# Nanobody mutations against a HicB-like antitoxin domain

The target was a HicB-like antitoxin of toxin-antitoxin system domain-containing protein.

Target sequence, possibly a single domain: MKFAPKGKGSGVKSHIFKVVIEEDRFEDGRKAYHASCPALWGCHTWGHTAEEALANIQEAVELYVEDLRAAGEPIPVDPDRGAVEWPSPSVAINV

Starting nanobody, numbered sequentially along the chain: DVQLVESGGGLVQPGGSLRLSCAASGRRFRIYSFGWFRQAPGKAREFVVAITHTGTTEDAVSLEGRFTISRDNAKNTVYLQINSLRPEDTAVYYCASDMILREDLLPYERLYAYWGQGTLVTVSS

Here is the predicted structure of the unmutated complex.
Amino acid sequence: MKFAPKGKGSGVKSHIFKVVIEEDRFEDGRKAYHASCPALWGCHTWGHTAEEALANIQEAVELYVEDLRAAGEPIPVDPDRGAVEWPSPSVAINV
Amino acid sequence: DVQLVESGGGLVQPGGSLRLSCAASGRRFRIYSFGWFRQAPGKAREFVVAITHTGTTEDAVSLEGRFTISRDNAKNTVYLQINSLRPEDTAVYYCASDMILREDLLPYERLYAYWGQGTLVTVSS
Repeated sequence: MKFAPKGKGSGVKSHIFKVVIEEDRFEDGRKAYHASCPALWGCHTWGHTAEEALANIQEAVELYVEDLRAAGEPIPVDPDRGAVEWPSPSVAINV
Repeated sequence: DVQLVESGGGLVQPGGSLRLSCAASGRRFRIYSFGWFRQAPGKAREFVVAITHTGTTEDAVSLEGRFTISRDNAKNTVYLQINSLRPEDTAVYYCASDMILREDLLPYERLYAYWGQGTLVTVSS
């Protein structure tokens, strides 16, 4: 059962996106980490470590969504590609 | 689906200046990083200069600041200004792009997903 907010609700909802981080290499052979977001076409970046790649793809997803909203385009909701909408604010952690 | 087309190459004299353009097609230009790379005859392709989505730039130290990148988000175009041209600057110049490369990653050509076909700059005697 969902209770209605008492007129103070912002209508904020969460969009959650699967990301994929894969080990690869720079041209000099050192390790690199490629991060991508399958639900957002062309949304990918890199990092020197998996942690950096995760931080960078988070920024990329945020900017991608910002650009979609500025252009009046819908934010993808595609469970098969790991994009879901949650009707309230949420917090995610990576363990 | 991002296409990059370079233009503005040509024959110039030493000491001259040249401005190259990179027209980007596709959506979301504002969130892409762009780099300029060059390949001289018989040499490996090398980093010249790049710009992040926020306008932060990185340049190859060996080029002594003679190469300046800029972007115009309204025109979906990136520019390379080359000053004080020298014969060793003769090369094919390539525009490259990827979504959001941080400034410390800009020099790594391997990381760029999209490339133009290049424009030739010849600096003659």

All structures here, and every gain, loss or tie in binding, are computational estimates rather than measurements.

## Candidate 1: I31Y

The binder's I31, in CDR1, lay against L63 and Y64 on a target helix. Per the model, binding after I31Y moved downward, and the starting design remained the parent.

Tyrosine touched target L63 and D67 but left Y64. Nearby, the binder's R28 and R30 lost their salt bridges to target E73 and D67, respectively. The ring was probably too bulky to fit without shifting the loop.

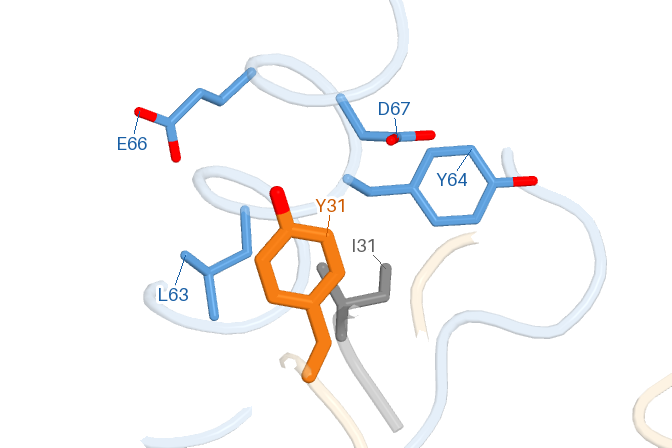
I31Y beside target L63, Y64, E66 and D67, with the old side chain gray, the new one orange and target residues blue. Here and below, any dashes link polar atoms that lie close in one sampled model; the text goes by what most predictions agree on, which may be fewer bonds.

## Candidate 2: R30I, L111D, Y114F

In the binder, R30 of CDR1 formed a salt bridge with target D67. In CDR3, L111 rested on target F26 and W46, with a backbone hydrogen bond to W46, while Y114 grazed W41, G42 and H44. Introducing the three mutations sharply lowered predicted affinity, and they were dropped.

No reliable bound structure emerged. Placing a carboxylate against aromatic rings and removing a salt bridge were both plausible costs, but could not be separated.

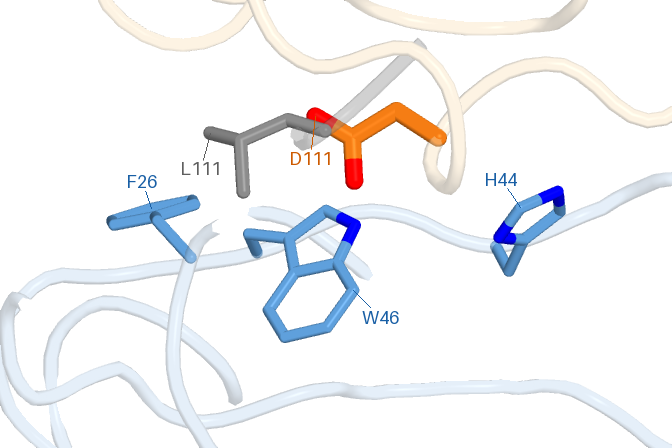
L111D with target F26, H44 and W46.

## Candidate 3: R28K, I31F, Y32W

These mutations all fell in CDR1. R28 ran along target Y64, D67 and L68 and paired with the charges of D67 and E73. I31 touched target L63 and Y64, and Y32 brushed W41 and G42. With the mutations in place, predicted binding was weaker than for the parent, which was kept.

K28 only skimmed target D67, and W32 only G42. F31, like tyrosine earlier, traded Y64 for D67. Lysine apparently could not reproduce the contacts of arginine's broad guanidinium group, though either new ring may also have contributed.

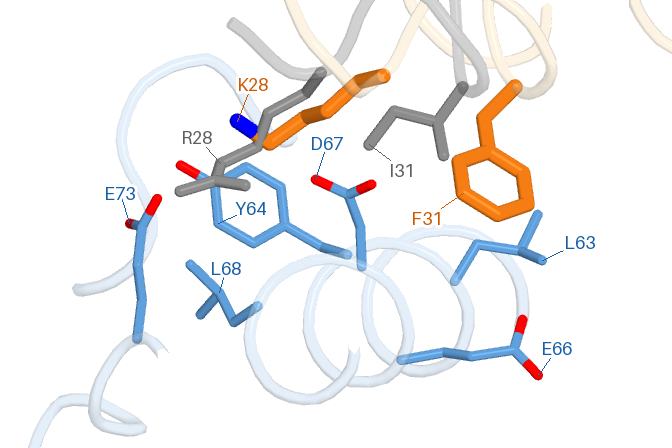
R28K and I31F with target L63, Y64, D67, L68 and E73.

## Candidate 4: I100V

The binder's I100, in CDR3, hydrogen-bonded through its backbone to target strand residue T45 and leaned on helix residues A60 and L63. Modelled binding after I100V moved upward, and this candidate became the parent.

Valine kept the backbone bond and sat against target E59 and A60. The binder's H53 gained a hydrogen bond to E59, and its L101 reached W46. A side chain one carbon shorter, still branched and nonpolar, may have let the loop settle better between strand and helix.

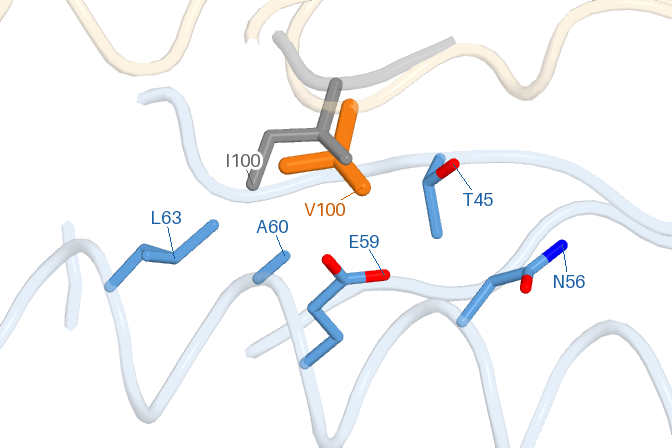
I100V with target T45, E59, A60 and L63.

## Candidate 5: A113D

The binder's A113, late in CDR3, made only glancing contact with target H44. Introducing A113D left predicted affinity about the same, so the parent stood.

Aspartate hydrogen-bonded to H44, but the binder's V100, L101 and R110 lost contacts with target E59, W46 and R25, respectively. Those losses may have offset the new bond.

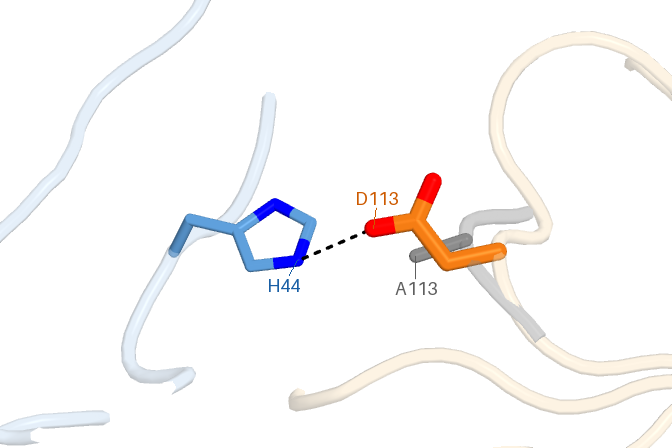
A113D beside target H44.

## Candidate 6: T54S

The binder's T54, in CDR2, had no lasting contact with the target. With T54S in place, predicted binding was about the same as for the parent, and the mutation was not adopted here.

Serine also stayed clear of the target. Removing a methyl group outside the contact surface presumably mattered little.

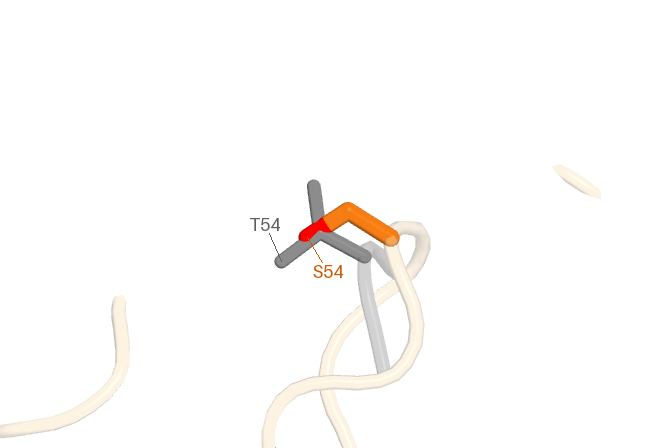
T54S, with no target residue near enough to be drawn.

## Candidate 7: E109P

The binder's E109, in CDR3, made a backbone hydrogen bond to target loop residue E27. Per the model, binding after E109P moved neither up nor down, and the parent was retained.

Proline, which has no backbone NH, rested against E27 instead. That contact, or a stiffer loop, may have compensated for the missing bond.

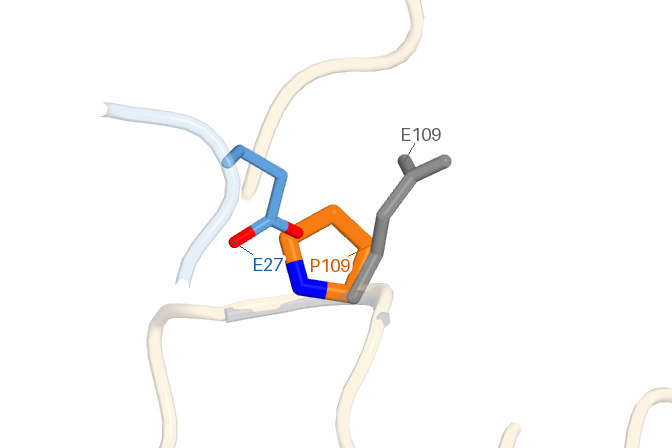
E109P beside target E27.

## Candidate 8: R30K, I31M, L105G

In CDR1, R30 paired with target D67 and I31 touched L63 and Y64. In CDR3, L105 nestled against target F26, W46 and H48. Introducing the three mutations greatly lowered predicted affinity, and none was kept.

The complex could not be modelled with confidence, so contacts offered no explanation. Glycine removed a whole side chain and may have loosened CDR3, but the CDR1 changes could also have been responsible.

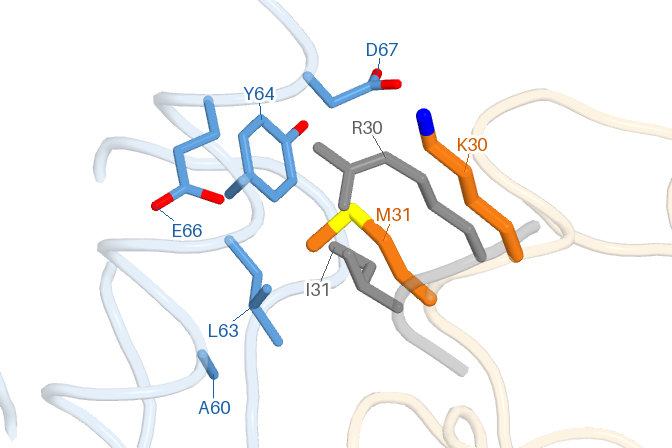
I31M and R30K with target L63, Y64, E66 and D67.

## Candidate 9: I31L, R102G, R110Q

Besides I31, against target L63 and Y64, this candidate changed two CDR3 arginines. R102 hydrogen-bonded to target N56 and formed a salt bridge with E59. R110 formed one with D24 and hydrogen-bonded to the R25 backbone. With these mutations, predicted binding was weaker, and the parent stayed.

L31 preserved isoleucine's contacts, whereas G102 made no persistent ones. Q110 touched target F26 and hydrogen-bonded to R25 and E27 but lost the D24 pairing. The binder's Y108 and E109 also let go of E27. The CDR3 changes seemed the likelier cause, though neither was isolated.

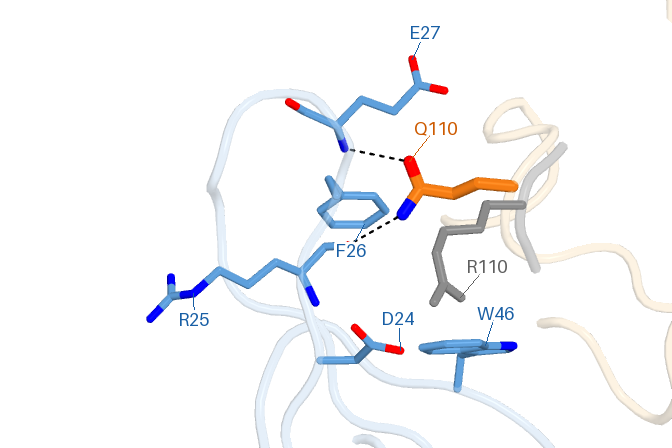
R110Q with target D24, R25, F26, E27 and W46.

## Candidate 10: L105K

The binder's L105 lay against target F26, W46 and H48. Computed binding after L105K moved steeply downward, and the mutation was discarded.

Lysine touched and hydrogen-bonded to H48 but left F26 and W46. The binder's D98 and V100 also lost their hydrogen bonds to target H44 and T45. A long, charged side chain beside this aromatic patch may have disturbed CDR3's wider hold on the strand.

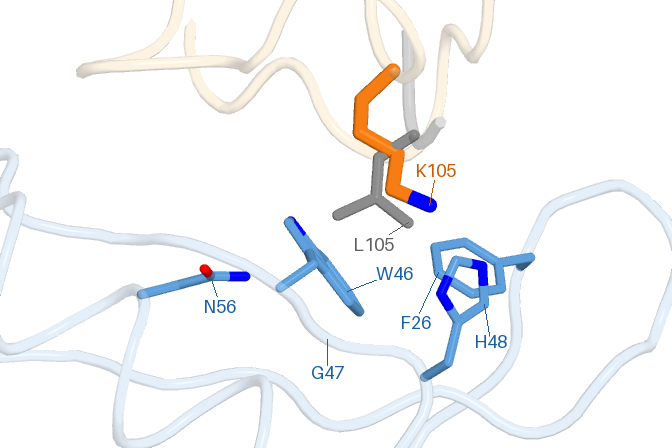
L105K with target F26, W46, G47, H48 and N56.

## Candidate 11: I31Q

The binder's I31 provided nonpolar contact with target L63 and Y64. Introducing I31Q lowered predicted affinity, so isoleucine was retained.

Glutamine stayed against L63 and hydrogen-bonded to its backbone, but lost Y64, as did the binder's M99. Together with the aromatic replacements, this suggested that a compact aliphatic side chain was best at covering both helix residues.

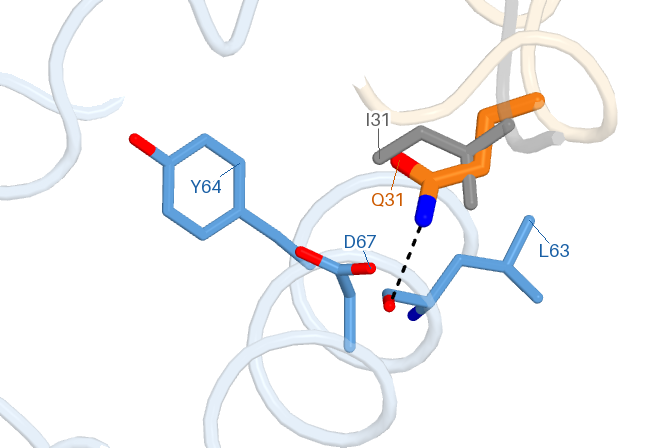
I31Q with target L63, Y64 and D67.

## Candidate 12: L111R

The binder's L111 rested on target F26 and W46 and made a backbone hydrogen bond to W46. With L111R in place, predicted binding was weaker than for the parent, which was kept.

Arginine still touched both rings and added a salt bridge to target D24, but the backbone bond disappeared. The new pairing probably did not repay the cost of fitting a long, charged group into a nonpolar site.

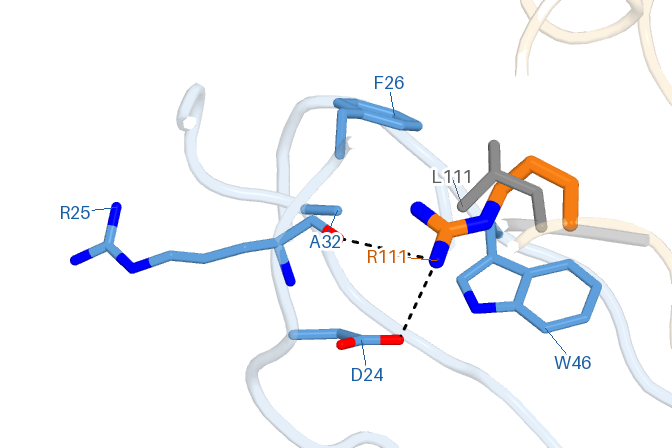
L111R with target D24, F26 and W46.

## Candidate 13: H53I, L111F, Y114F

The binder's H53, in CDR2, hydrogen-bonded to target E59. L111 sat on F26 and W46, and Y114 brushed G42 and H44. Per the model, binding after these mutations moved downward, and they were set aside.

I53 exchanged the hydrogen bond for contact with target L63, and F114 had no stable partner. F111 touched both rings but lacked the backbone bond to W46, and the binder's L101 lost W46 too. Crowding by phenylalanine was one possible cause among the three changes.

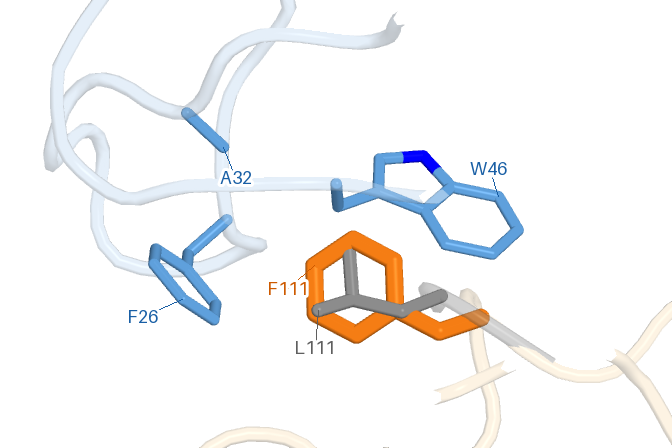
L111F with target F26, A32 and W46.

## Candidate 14: D104S, L105N, Y114E

In CDR3, D104 hydrogen-bonded to target H48 but sat near the like charge of E52. L105 touched F26, W46 and H48, and Y114 skimmed G42 and H44. Introducing the three mutations left predicted affinity roughly unchanged, so the parent stood.

S104 only grazed target H48, N105 hydrogen-bonded to it, and E114 made no regular contact. The binder's L101 gained E59 and A60. Relief of the repulsion with E52 may have balanced the lost aromatic contacts. Leucine was thus not indispensable at 105, at least in this combination.

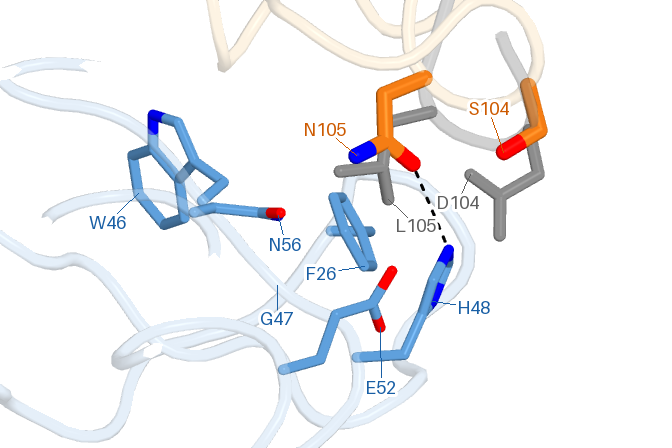
L105N and D104S with target F26, W46, H48 and E52.

## Candidate 15: R110Y

The binder's R110 paired with target D24 and hydrogen-bonded to the backbone of R25. With R110Y in place, predicted binding was weaker, and arginine stayed.

Tyrosine lay against the target's F26 and R30 but made neither polar interaction. The binder's D98, L101 and L105 also lost contacts. As with glutamine here, the D24 salt bridge was gone, suggesting that this acidic edge favored a positive charge.

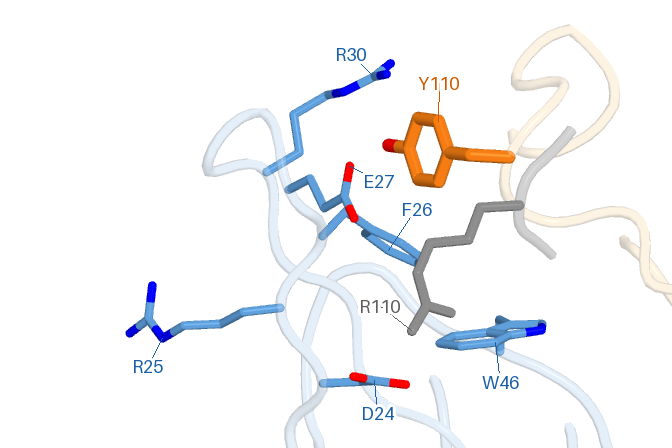
R110Y with target D24, R25, F26 and R30.

## Candidate 16: T54S, R102N, A113D

The binder's T54 stood clear of the target, and A113 grazed target H44. R102 touched and hydrogen-bonded to N56 and formed a salt bridge with E59. Modelled binding after the three mutations moved upward, and this candidate became the parent, with V100 carried along.

N102 hydrogen-bonded to target E52 and N56, while S54 and D113 made little or no contact. The binder's D98 settled against H44 and V100 against W46, although V100 lost its backbone bond to T45. Since T54S and A113D had each been neutral alone, a better fit of the short amide along the helix was a plausible reason. R102N was never tested alone, however, so the gain belonged to the combination.

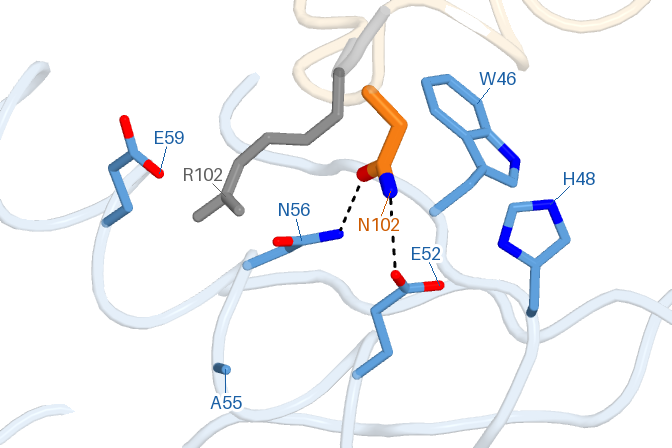
R102N with target E52, A55, N56 and E59.

## Candidate 17: N102D

The binder's N102 hydrogen-bonded to target E52 and N56. Introducing N102D kept predicted affinity about level, and asparagine was retained.

Aspartate held the N56 bond but put a negative charge near E52, with no evident net penalty. A short polar group reaching N56 may have mattered more here than charge.

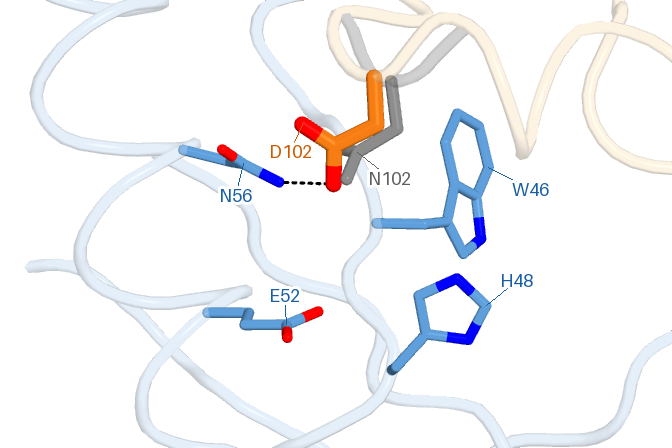
N102D with target W46, H48, E52 and N56.

## Candidate 18: R27Y, R28N, D113P

In CDR1, R27 formed a salt bridge with target E73, while R28 paired with D67 and E73 and lay along Y64 and L68. In CDR3, D113 brushed target H44. With the three mutations in place, predicted binding was far weaker than for the parent, and all were dropped.

Y27 had no consistent contact, N28 kept only target Y64, and P113 rested on H44. Removing both positive charges facing this acidic patch was the likeliest cause, although proline may also have altered CDR3.

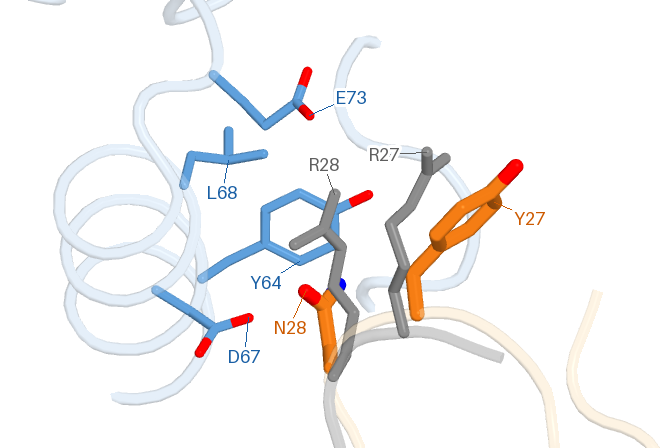
R28N and R27Y with target Y64, D67, L68 and E73.

## Candidate 19: R28K, M99L, Y108I

The binder's R28 bridged target D67 and E73. In CDR3, M99 touched target C43 and A60 and made a backbone hydrogen bond to T45. Y108 covered F26, E27 and D28 and hydrogen-bonded to the target's D28 and R30. Per the model, binding after these mutations moved far downward, and the parent remained.

K28 touched only target Y64, again forming no salt bridge. L99 kept C43 and T45 but lost A60, and I108 kept only F26. Each replacement gave up contacts, so the decline may have been shared among them.

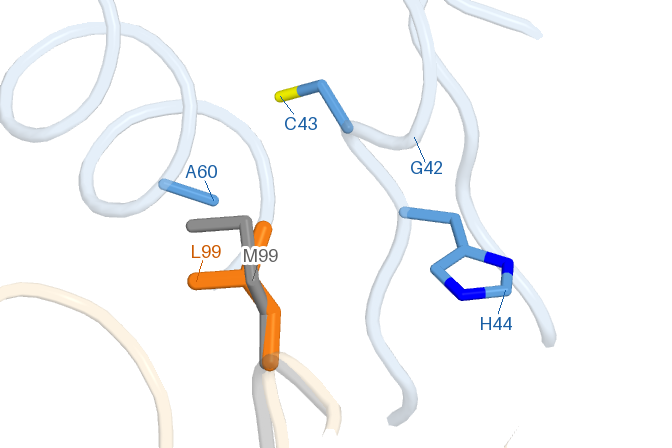
M99L with target G42, C43, H44 and A60.

## Final design

Candidate 16 was the best overall, carrying T54S, I100V, R102N and A113D. It was predicted to bind far better than the starting nanobody, and its interface was modelled with confidence.

Final sequence: DVQLVESGGGLVQPGGSLRLSCAASGRRFRIYSFGWFRQAPGKAREFVVAITHSGTTEDAVSLEGRFTISRDNAKNTVYLQINSLRPEDTAVYYCASDMVLNEDLLPYERLYDYWGQGTLVTVSS

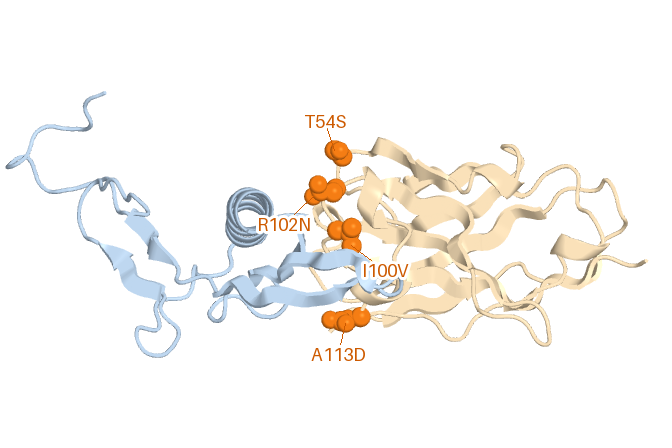
The final complex, with the target pale blue, the binder pale orange and the side chains that differ from the start as orange spheres.

## What the predictions favored for this target

In CDR1, the predictions favored arginines at 27, 28 and 30, facing target D67 and E73, although these were only ever changed alongside other mutations. Position 31 suited a compact aliphatic residue against target L63 and Y64.

CDR3 carried most of the interface. The preferred binder had D98 at target H44, M99 against C43 and A60, a small branched V100 by W46, and L101 along the helix. A short polar residue at 102 reached target N56. Leucines at 105 and 111 covered F26 and W46, Y108 met the E27–D28 loop, and R110 paired with D24. Binder positions 54, 109 and 113 tolerated serine, proline and aspartate, respectively.

The predictions argued against aromatic or polar replacements at 31, lysine at 105, arginine at 111, and loss of the positive charge at 110 or the CDR1 salt bridges. An added hydrogen bond or salt bridge generally did not help when it displaced contacts already in place.